# Mutations at the interface between a nanobody and an anti-sigma factor antagonist

A surface that mixes nonpolar side chains, exposed backbone and charges of both signs poses a difficult chemical problem: a binder must cover the nonpolar parts while compensating any polar groups that it removes from water. The site studied here, on an anti-sigma factor antagonist from Actinophytocola, was such a surface, formed by helices and loops. The binder was a 120-residue nanobody (VHH).

Target sequence: MSSEAFQEDSPGPRGFSVDVEDHGETVVLNVVGEVDLVTAPVLEESITTVLARNPEMVVVDLTEVGFLASVGMSVLIGCNEQAGDDTRFRLVASGASTFRPMELTGVADVIQIFPTREQAMTED

Starting nanobody sequence: DVQLVESGGGLVQAGGSLGLSCAASGTIFRIYAAGWYRQAPGKQREMVATSYGGDKTEYADSAKGRFTISRDNAKNTVYLQMNSLKPEDTAVYYCNYYLQPPGGRPSDYWGQGTQVTVSS

Modelled complex:
Amino acid sequence: MSSEAFQEDSPGPRGFSVDVEDHGETVVLNVVGEVDLVTAPVLEESITTVLARNPEMVVVDLTEVGFLASVGMSVLIGCNEQAGDDTRFRLVASGASTFRPMELTGVADVIQIFPTREQAMTED
Amino acid sequence: DVQLVESGGGLVQAGGSLGLSCAASGTIFRIYAAGWYRQAPGKQREMVATSYGGDKTEYADSAKGRFTISRDNAKNTVYLQMNSLKPEDTAVYYCNYYLQPPGGRPSDYWGQGTQVTVSS
Repeated sequence: MSSEAFQEDSPGPRGFSVDVEDHGETVVLNVVGEVDLVTAPVLEESITTVLARNPEMVVVDLTEVGFLASVGMSVLIGCNEQAGDDTRFRLVASGASTFRPMELTGVADVIQIFPTREQAMTED
Repeated sequence: DVQLVESGGGLVQAGGSLGLSCAASGTIFRIYAAGWYRQAPGKQREMVATSYGGDKTEYADSAKGRFTISRDNAKNTVYLQMNSLKPEDTAVYYCNYYLQPPGGRPSDYWGQGTQVTVSS
């Protein structure tokens, strides 16, 4: 039982959330806030829980993410590897704080990244 | 192979309005962002407004409430409606696309700039 996480008078990453949306054979994770050392484990758990359902496709929508740290990108790469050939794994990102870091570091070379959810849901 | 065509600059009195447009043409695989930057004499180029995917927009504090960015995805055209113009808005305005050509990497593309002058 860990008691570290929040300071009551100085709350931690309050804006962070992962909302799971079921769209038939596709599951969309709507991520809000900042993905950093504190929140990346929450993101990882949310994605891995969804992958355990063996959906045909998982879309991680980063449109409302204001900052994506390297640990967050490592989580996405690891989750993509977990999805393997069984589940299509796609990202939605276009912002300077998400897509540009992923392009610079080469994440965009290994995970398909779409500028809009519509494109991620309907292409191919 | 990607060409940006800006239009809509000019001279306007304080309190007036002006619309800018910028069409991207050529062979384009994906567009990640489209927007407007400006540079006044002696100042750094600064973001004014950017349109991202999912109808998400970002505005500089100086533009909020007065400027509206919009786009027509069928024409690959981004628009900036500027209302309640002030002399401080005088600058060269540049359109910017962050886009990926087929077989290439995403990069920034810049227009040649259009002058906006707001007289008092």

All structures and outcomes described here were predicted computationally, and none was measured. Residues were numbered sequentially along each chain, without an antibody numbering scheme. All mutations were made in the nanobody, within its three complementarity-determining regions (CDRs). Each mutant was built on and compared with the best design so far, termed the template.

## E58D + P106A + S107Y

In the starting nanobody, Pro106 of CDR3 rested against target Phe99 and Glu103, whereas Glu58 (CDR2) and Ser107 (CDR3) made no persistent contact. Carrying these mutations, the modelled complex appeared far less stable than that of the template.

No reliable binding pose emerged. Alanine is smaller and more flexible than proline and may have loosened CDR3, although the other mutations could have contributed. The starting design remained the template.

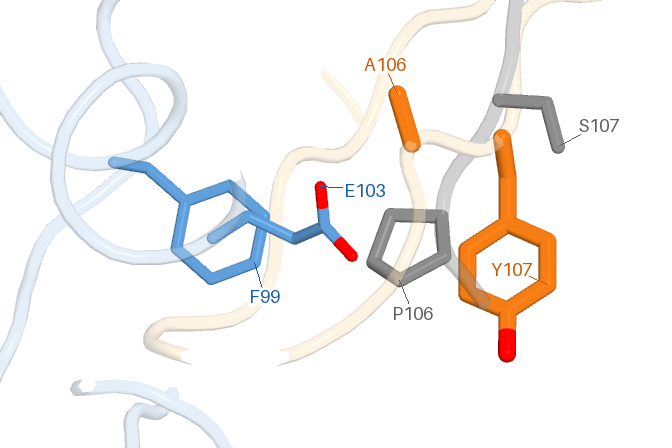
S107Y and P106A overlaid on the template's pose, with old side chains in gray, new ones in orange, and target Phe99 and Glu103 in blue. Each close-up shows one of several predicted models, with close polar atoms joined by dashes; the text goes by what most predictions agree on, which may be fewer bonds.

## Y32F + D108R

Tyr32 of CDR1 lay against target Ser94, Phe99 and Pro115 and hydrogen-bonded to the backbone of target Ile113. Asp108 of CDR3 formed a salt bridge with target Arg100. The prediction for this pair was greatly reduced binding.

The mutant could not be placed with confidence and was discarded. Charge reversal was a plausible cause, since it would set one arginine opposite another.

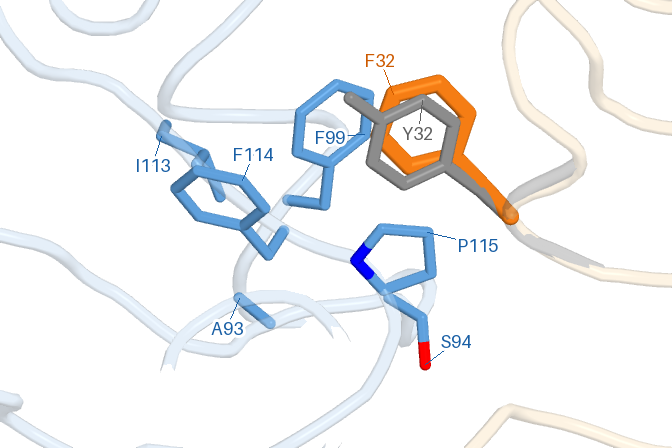
Y32F superimposed on the template's pose near target Ser94, Phe99, Ile113 and Pro115.

## R30K + Y32F + A33E

In CDR1, Arg30 contacted target Phe114 and Pro115 and formed a salt bridge with target Glu123. Both Arg30 and Tyr32 hydrogen-bonded to the target's Ile113 backbone, while Ala33 had no lasting contact. When these mutations were applied, association with the target was predicted to strengthen, and the mutant became the template.

Glu33 now lay against target Gly95 and formed a salt bridge with target Arg100. Lys30 kept the packing and hydrogen bond of the arginine but not its salt bridge, and Phe32 kept the ring contacts without the hydrogen bond. Elsewhere, nanobody Arg105 lost a hydrogen bond to the backbone of target Glu103. The new charge pair may have outweighed these losses, but its contribution was not isolated.

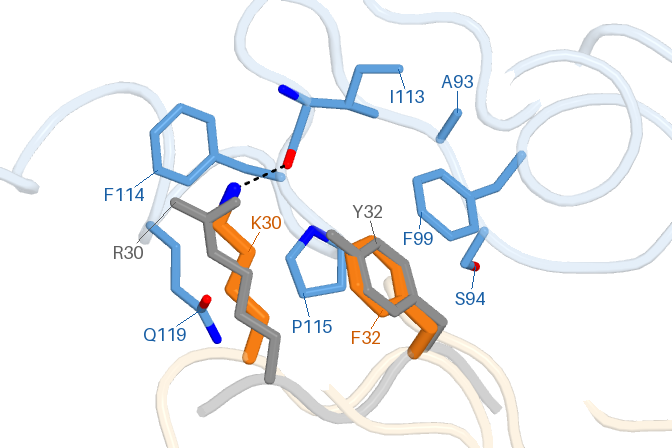
Y32F and R30K beside target Ser94, Phe99, Ile113, Phe114 and Pro115.

## F32M + E33D + K56Y

In the new template, Phe32 contacted target Ser94, Phe99 and Pro115, Glu33 paired with target Arg100, and Lys56 of CDR2 touched target Thr63. In the calculation, this combination seemed to impair binding severely.

No dependable structure was obtained, and the template was retained. Aspartate keeps the charge of glutamate with less reach, and methionine lacks a flat ring, so either might have disturbed the fit of CDR1.

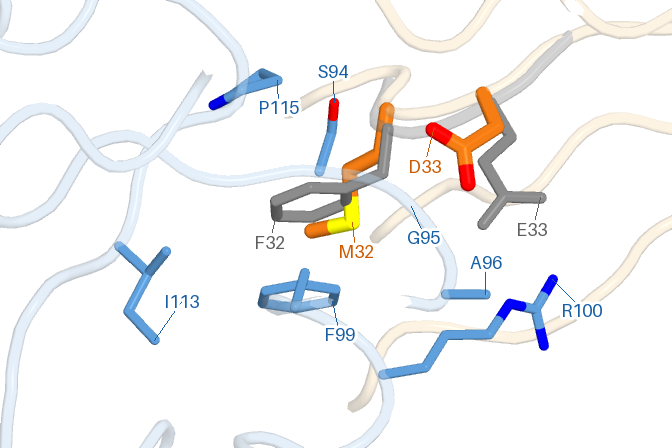
F32M and E33D mapped onto the template's pose near target Gly95, Phe99, Arg100 and Pro115.

## Y98H + P106A

Tyr98 of CDR3 lay against target Phe99 and Arg100, and Pro106 against target Phe99 and Glu103. When both mutations were introduced, predicted affinity fell sharply.

The mutant had no well-defined pose and was dropped. Shrinking two neighbours of target Phe99 may have left its ring poorly covered, although this mutant alone could not show which change mattered.

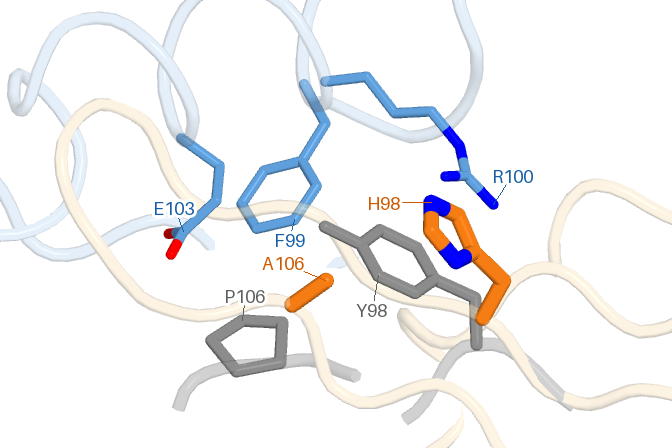
Y98H and P106A overlaid on the template's pose beside target Phe99, Arg100 and Glu103.

## K56R + Y98W

These mutations enlarged Lys56, which touched target Thr63, and Tyr98, which touched target Phe99 and Arg100. With both installed, the nanobody was expected to be a far inferior binder.

Its contacts could not be assigned, and it was not kept. Both mutations preserved chemical class, which suggested a problem of shape, perhaps too little room for tryptophan against the target helix.

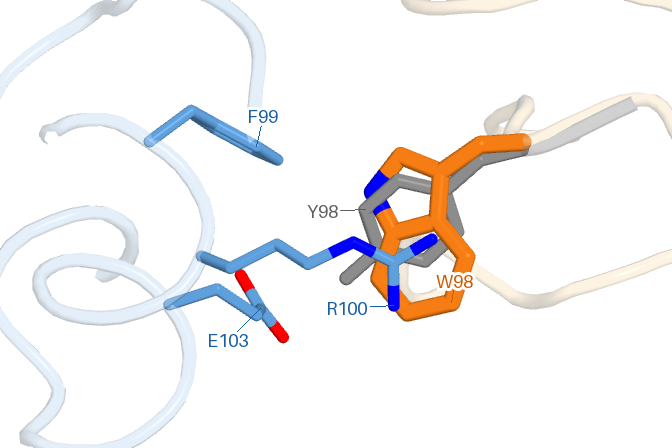
Y98W laid onto the template's pose with target Phe99, Arg100 and Glu103.

## P106V + D108Y

Pro106 contacted target Phe99 and Glu103, while Asp108 paired with target Arg100. With these mutations, the computed complex appeared much less stable, so the template stood.

No convincing pose was found. Tyrosine cannot supply the negative charge of aspartate, and valine, although nonpolar, does not constrain the backbone as proline does. Either loss could have been responsible.

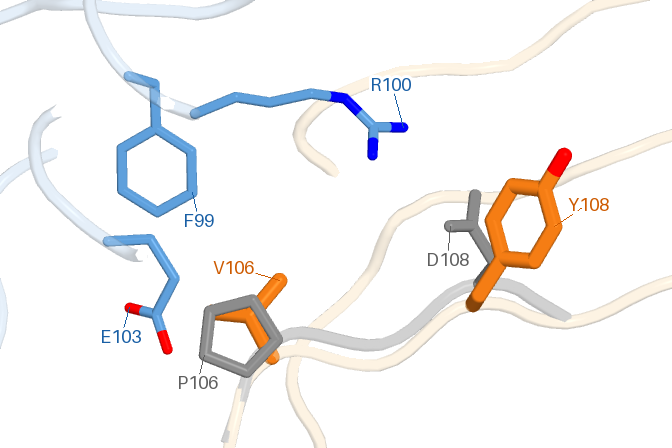
P106V and D108Y superimposed on the template's pose near target Phe99, Arg100 and Glu103.

## F29M + D108I

Phe29 of CDR1 rested on target Glu123, and Asp108 was an acidic partner of target Arg100. The prediction was a large reduction in binding, and the mutant was set aside.

Its placement was uncertain. Isoleucine would remove a salt bridge and put a hydrocarbon beside a charged group, a likely penalty, although an effect of F29M could not be excluded.

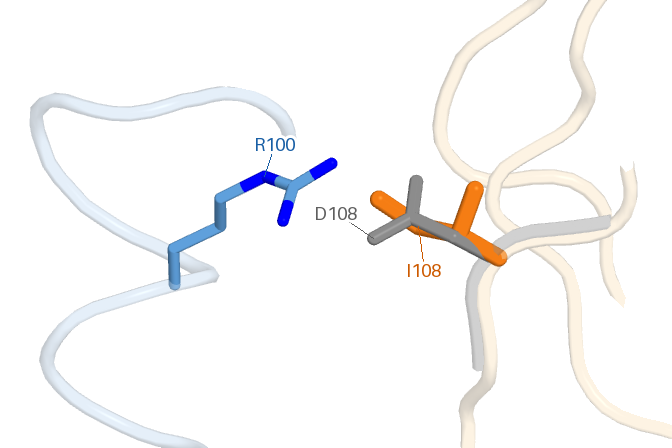
D108I mapped onto the template's pose opposite target Arg100.

## E33F + P106A

Glu33 engaged target Gly95 and Arg100, and Pro106 engaged target Phe99 and Glu103. On their replacement, association was predicted to weaken greatly.

The mutant gave no trustworthy pose and was not carried forward. A bulky, uncharged ring at position 33 may have crowded the target while forfeiting the salt bridge, adding to any cost of losing the proline.

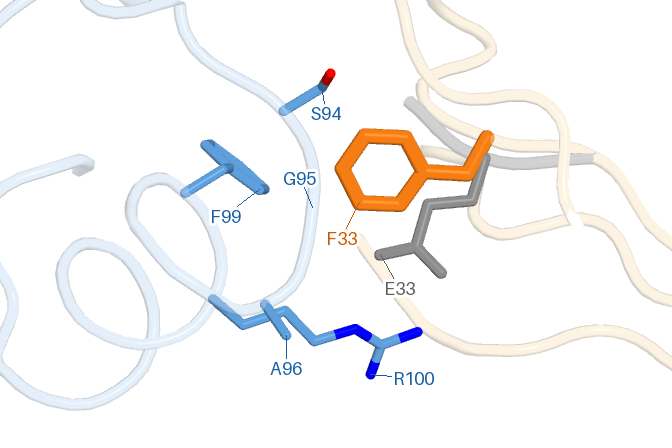
E33F overlaid on the template's pose near target Ser94, Gly95, Phe99 and Arg100.

## F29W + R105N + D108N

Phe29 touched target Glu123. In CDR3, Arg105 formed salt bridges with target Glu103 and Asp109, and Asp108 with target Arg100. In the model, these mutations seemed to harm binding substantially.

No binding geometry could be established, and the template was unchanged. Asparagine can form hydrogen bonds but is neutral, so polarity alone may have been insufficient in CDR3. The larger ring at position 29 was another possible cause.

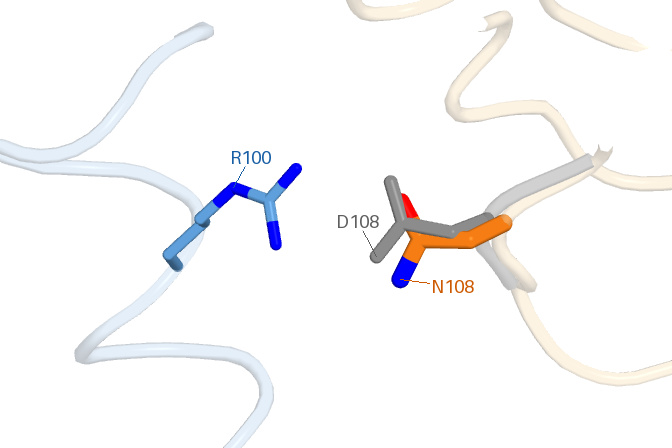
D108N laid onto the template's pose beside target Arg100.

## K30S + E33V + G53M

Lys30 bound along target Ile113 to Pro115, Glu33 paired with target Arg100, and the backbone of Gly53 (CDR2) hydrogen-bonded to target Ser94. When the mutations were introduced, computed affinity dropped steeply.

The mutant lacked a credible pose and was rejected. Serine and valine probably could not reproduce the contacts of the long, charged side chains, and methionine may have obstructed the close approach allowed by glycine.

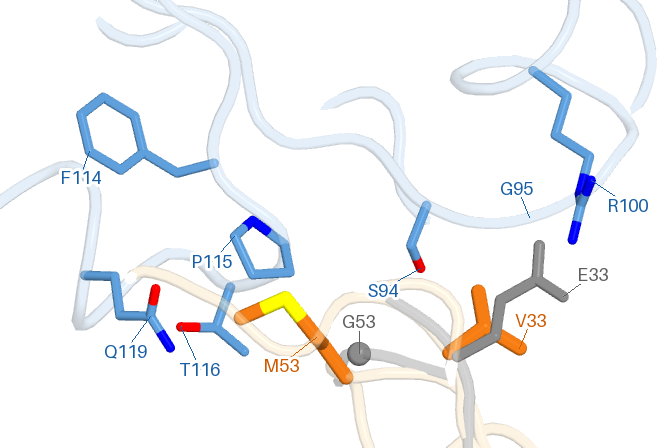
E33V and G53M superimposed on the template's pose near target Ser94, Gly95, Arg100 and Pro115.

## K30R + E33F + P106A

Lys30, which contacted target Ile113 to Pro115, reverted to arginine, while Glu33 and Pro106, partners of target Arg100 and Phe99 respectively, were again replaced. So altered, the nanobody was predicted to be a much poorer binder than the template, which was retained.

The pose was again unresolved. Restoring the original arginine evidently did not compensate for E33F + P106A.

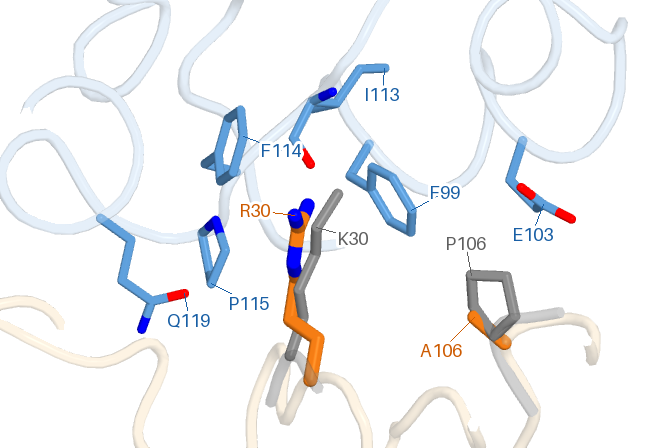
K30R and P106A mapped onto the template's pose with target Phe99, Glu103, Ile113 and Phe114.

## G54Y + Y98R + R105E

Gly54 of CDR2 only grazed target Pro115 and Thr116. Tyr98 lay against target Phe99 and Arg100, and Arg105 paired with target Glu103 and Asp109. Bearing these mutations, the modelled complex appeared far less stable.

No reliable contacts could be read, and the mutant was discarded. Repulsion was a reasonable explanation, since Arg98 would face a target arginine and Glu105 would face target carboxylates.

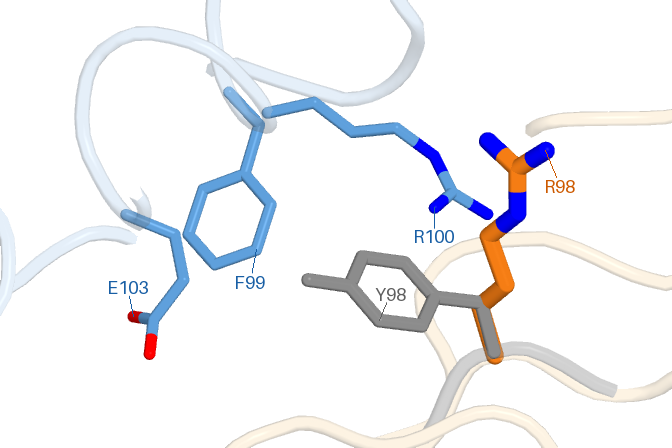
Y98R overlaid on the template's pose near target Phe99, Arg100 and Glu103.

## E33T + R105K

Glu33 formed a salt bridge with target Arg100, as did Arg105 with target Glu103 and Asp109. The calculation indicated much weaker binding, and the template was kept.

The mutant's orientation remained uncertain. Threonine lacks both the length and the charge of glutamate, which may have sufficed to explain the result. Lysine stays positive but may span neighbouring carboxylates less well than arginine.

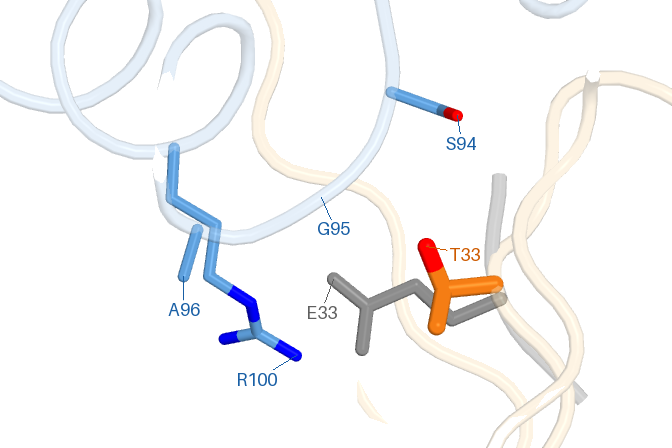
E33T laid onto the template's pose beside target Ser94, Gly95, Ala96 and Arg100.

## G53A + Y98F + R105W

Gly53 hydrogen-bonded to target Ser94, Tyr98 contacted target Phe99 and Arg100, and Arg105 engaged target Glu103 and Asp109. When this set was applied, association was expected to weaken considerably.

The mutant could not be positioned reliably and was dropped. Exchanging the charge at position 105 for a bulky ring was the most drastic change, but the added methyl at 53 or the missing hydroxyl at 98 might also have mattered.

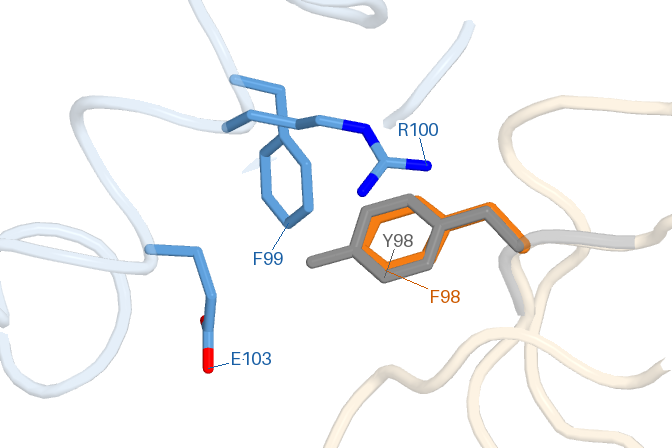
Y98F superimposed on the template's pose with target Phe99, Arg100 and Glu103.

## F29V + Y98H

Phe29 rested on target Glu123, and Tyr98 on target Phe99 and Arg100. In the prediction, this pair seemed to help binding, and the mutant became the template.

His98 preserved the packing of tyrosine and also reached target Glu103, with which it formed a hydrogen bond. The Val29 backbone hydrogen-bonded to target Gln119, and nanobody Phe32 gained contact with target Phe114. In exchange, target Glu103 lost its salt bridge with Arg105 and its packing with Pro106.

The smaller side chains may have let the loops settle more closely, although neither mutation was tested alone. Because histidine was accommodated here, the earlier result for Y98H + P106A more probably reflected loss of the proline, unless His98 depended on Val29.

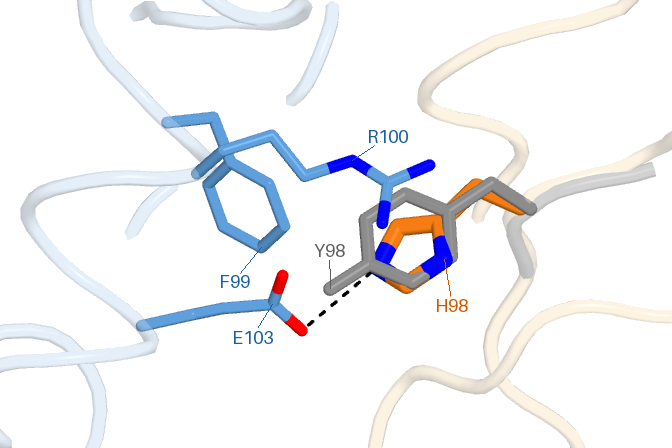
Y98H beside target Phe99, Arg100 and Glu103.

## F32V + R105L

Phe32 now sat among target Ser94, Phe99, Ile113, Phe114 and Pro115, and Arg105 retained its salt bridge with target Asp109. When these mutations were introduced, predicted affinity fell far below that of the template.

No secure pose emerged, and the mutant was not adopted. Valine was probably too small to fill the space of the ring, and leucine could not pair with a carboxylate.

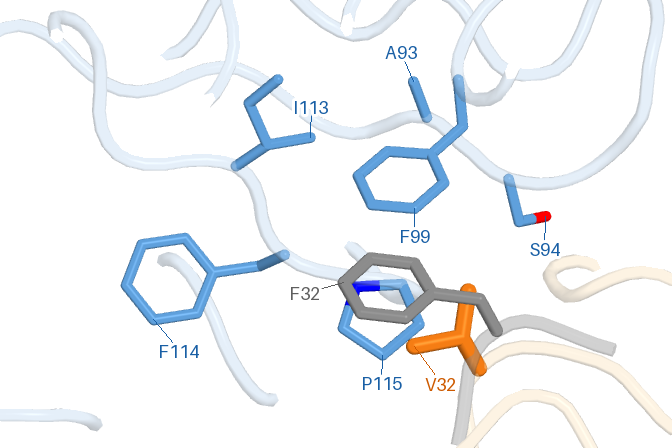
F32V mapped onto the template's pose among target Ser94, Phe99, Ile113, Phe114 and Pro115.

## F29V + R30K + Y32F + A33E + Y98H

The best design overall combined R30K + Y32F + A33E with F29V + Y98H. It was predicted to bind far better than the starting nanobody, and its interface was modelled with moderate confidence.

Final nanobody sequence: DVQLVESGGGLVQAGGSLGLSCAASGTIVKIFEAGWYRQAPGKQREMVATSYGGDKTEYADSAKGRFTISRDNAKNTVYLQMNSLKPEDTAVYYCNYHLQPPGGRPSDYWGQGTQVTVSS

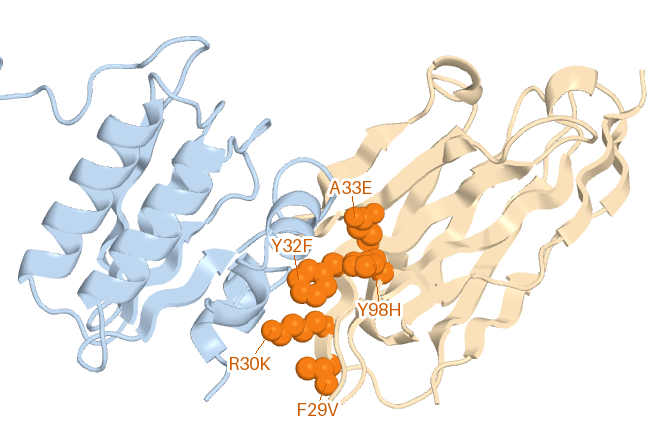
The whole final complex, with the target in pale blue, the nanobody in pale orange and the side chains that differ from the start as orange spheres.

The predictions favored a compact aromatic core flanked by matched charges. In the core, nanobody Phe32 covered the target patch around Phe99 and Ile113 to Pro115, and Pro106 also contacted target Phe99. His98 supplied a small ring able both to pack and to hydrogen-bond to target Glu103. Around these, the acidic Glu33 and Asp108 shared target Arg100, while the basic Arg105 and Lys56 met target Asp109 and Glu64, respectively.

The favored interface also placed a long, basic side chain at position 30 against the backbone of target Ile113, and Tyr52 against target Ser94 and Gly95. The backbones of the small residues Val29 and Gly53 hydrogen-bonded to target Gln119 and Ser94, respectively.

Because mutations were always combined, the needs of individual positions remained inferences. Nevertheless, every mutant that replaced Glu33, Gly53, Arg105, Pro106 or Asp108 was predicted to bind far worse. The predictions thus favored keeping the glycine and proline, and avoiding nonaromatic residues at position 32, tryptophan or arginine at position 98, and any shortening, neutralization or reversal of the charged side chains at positions 33, 105 and 108.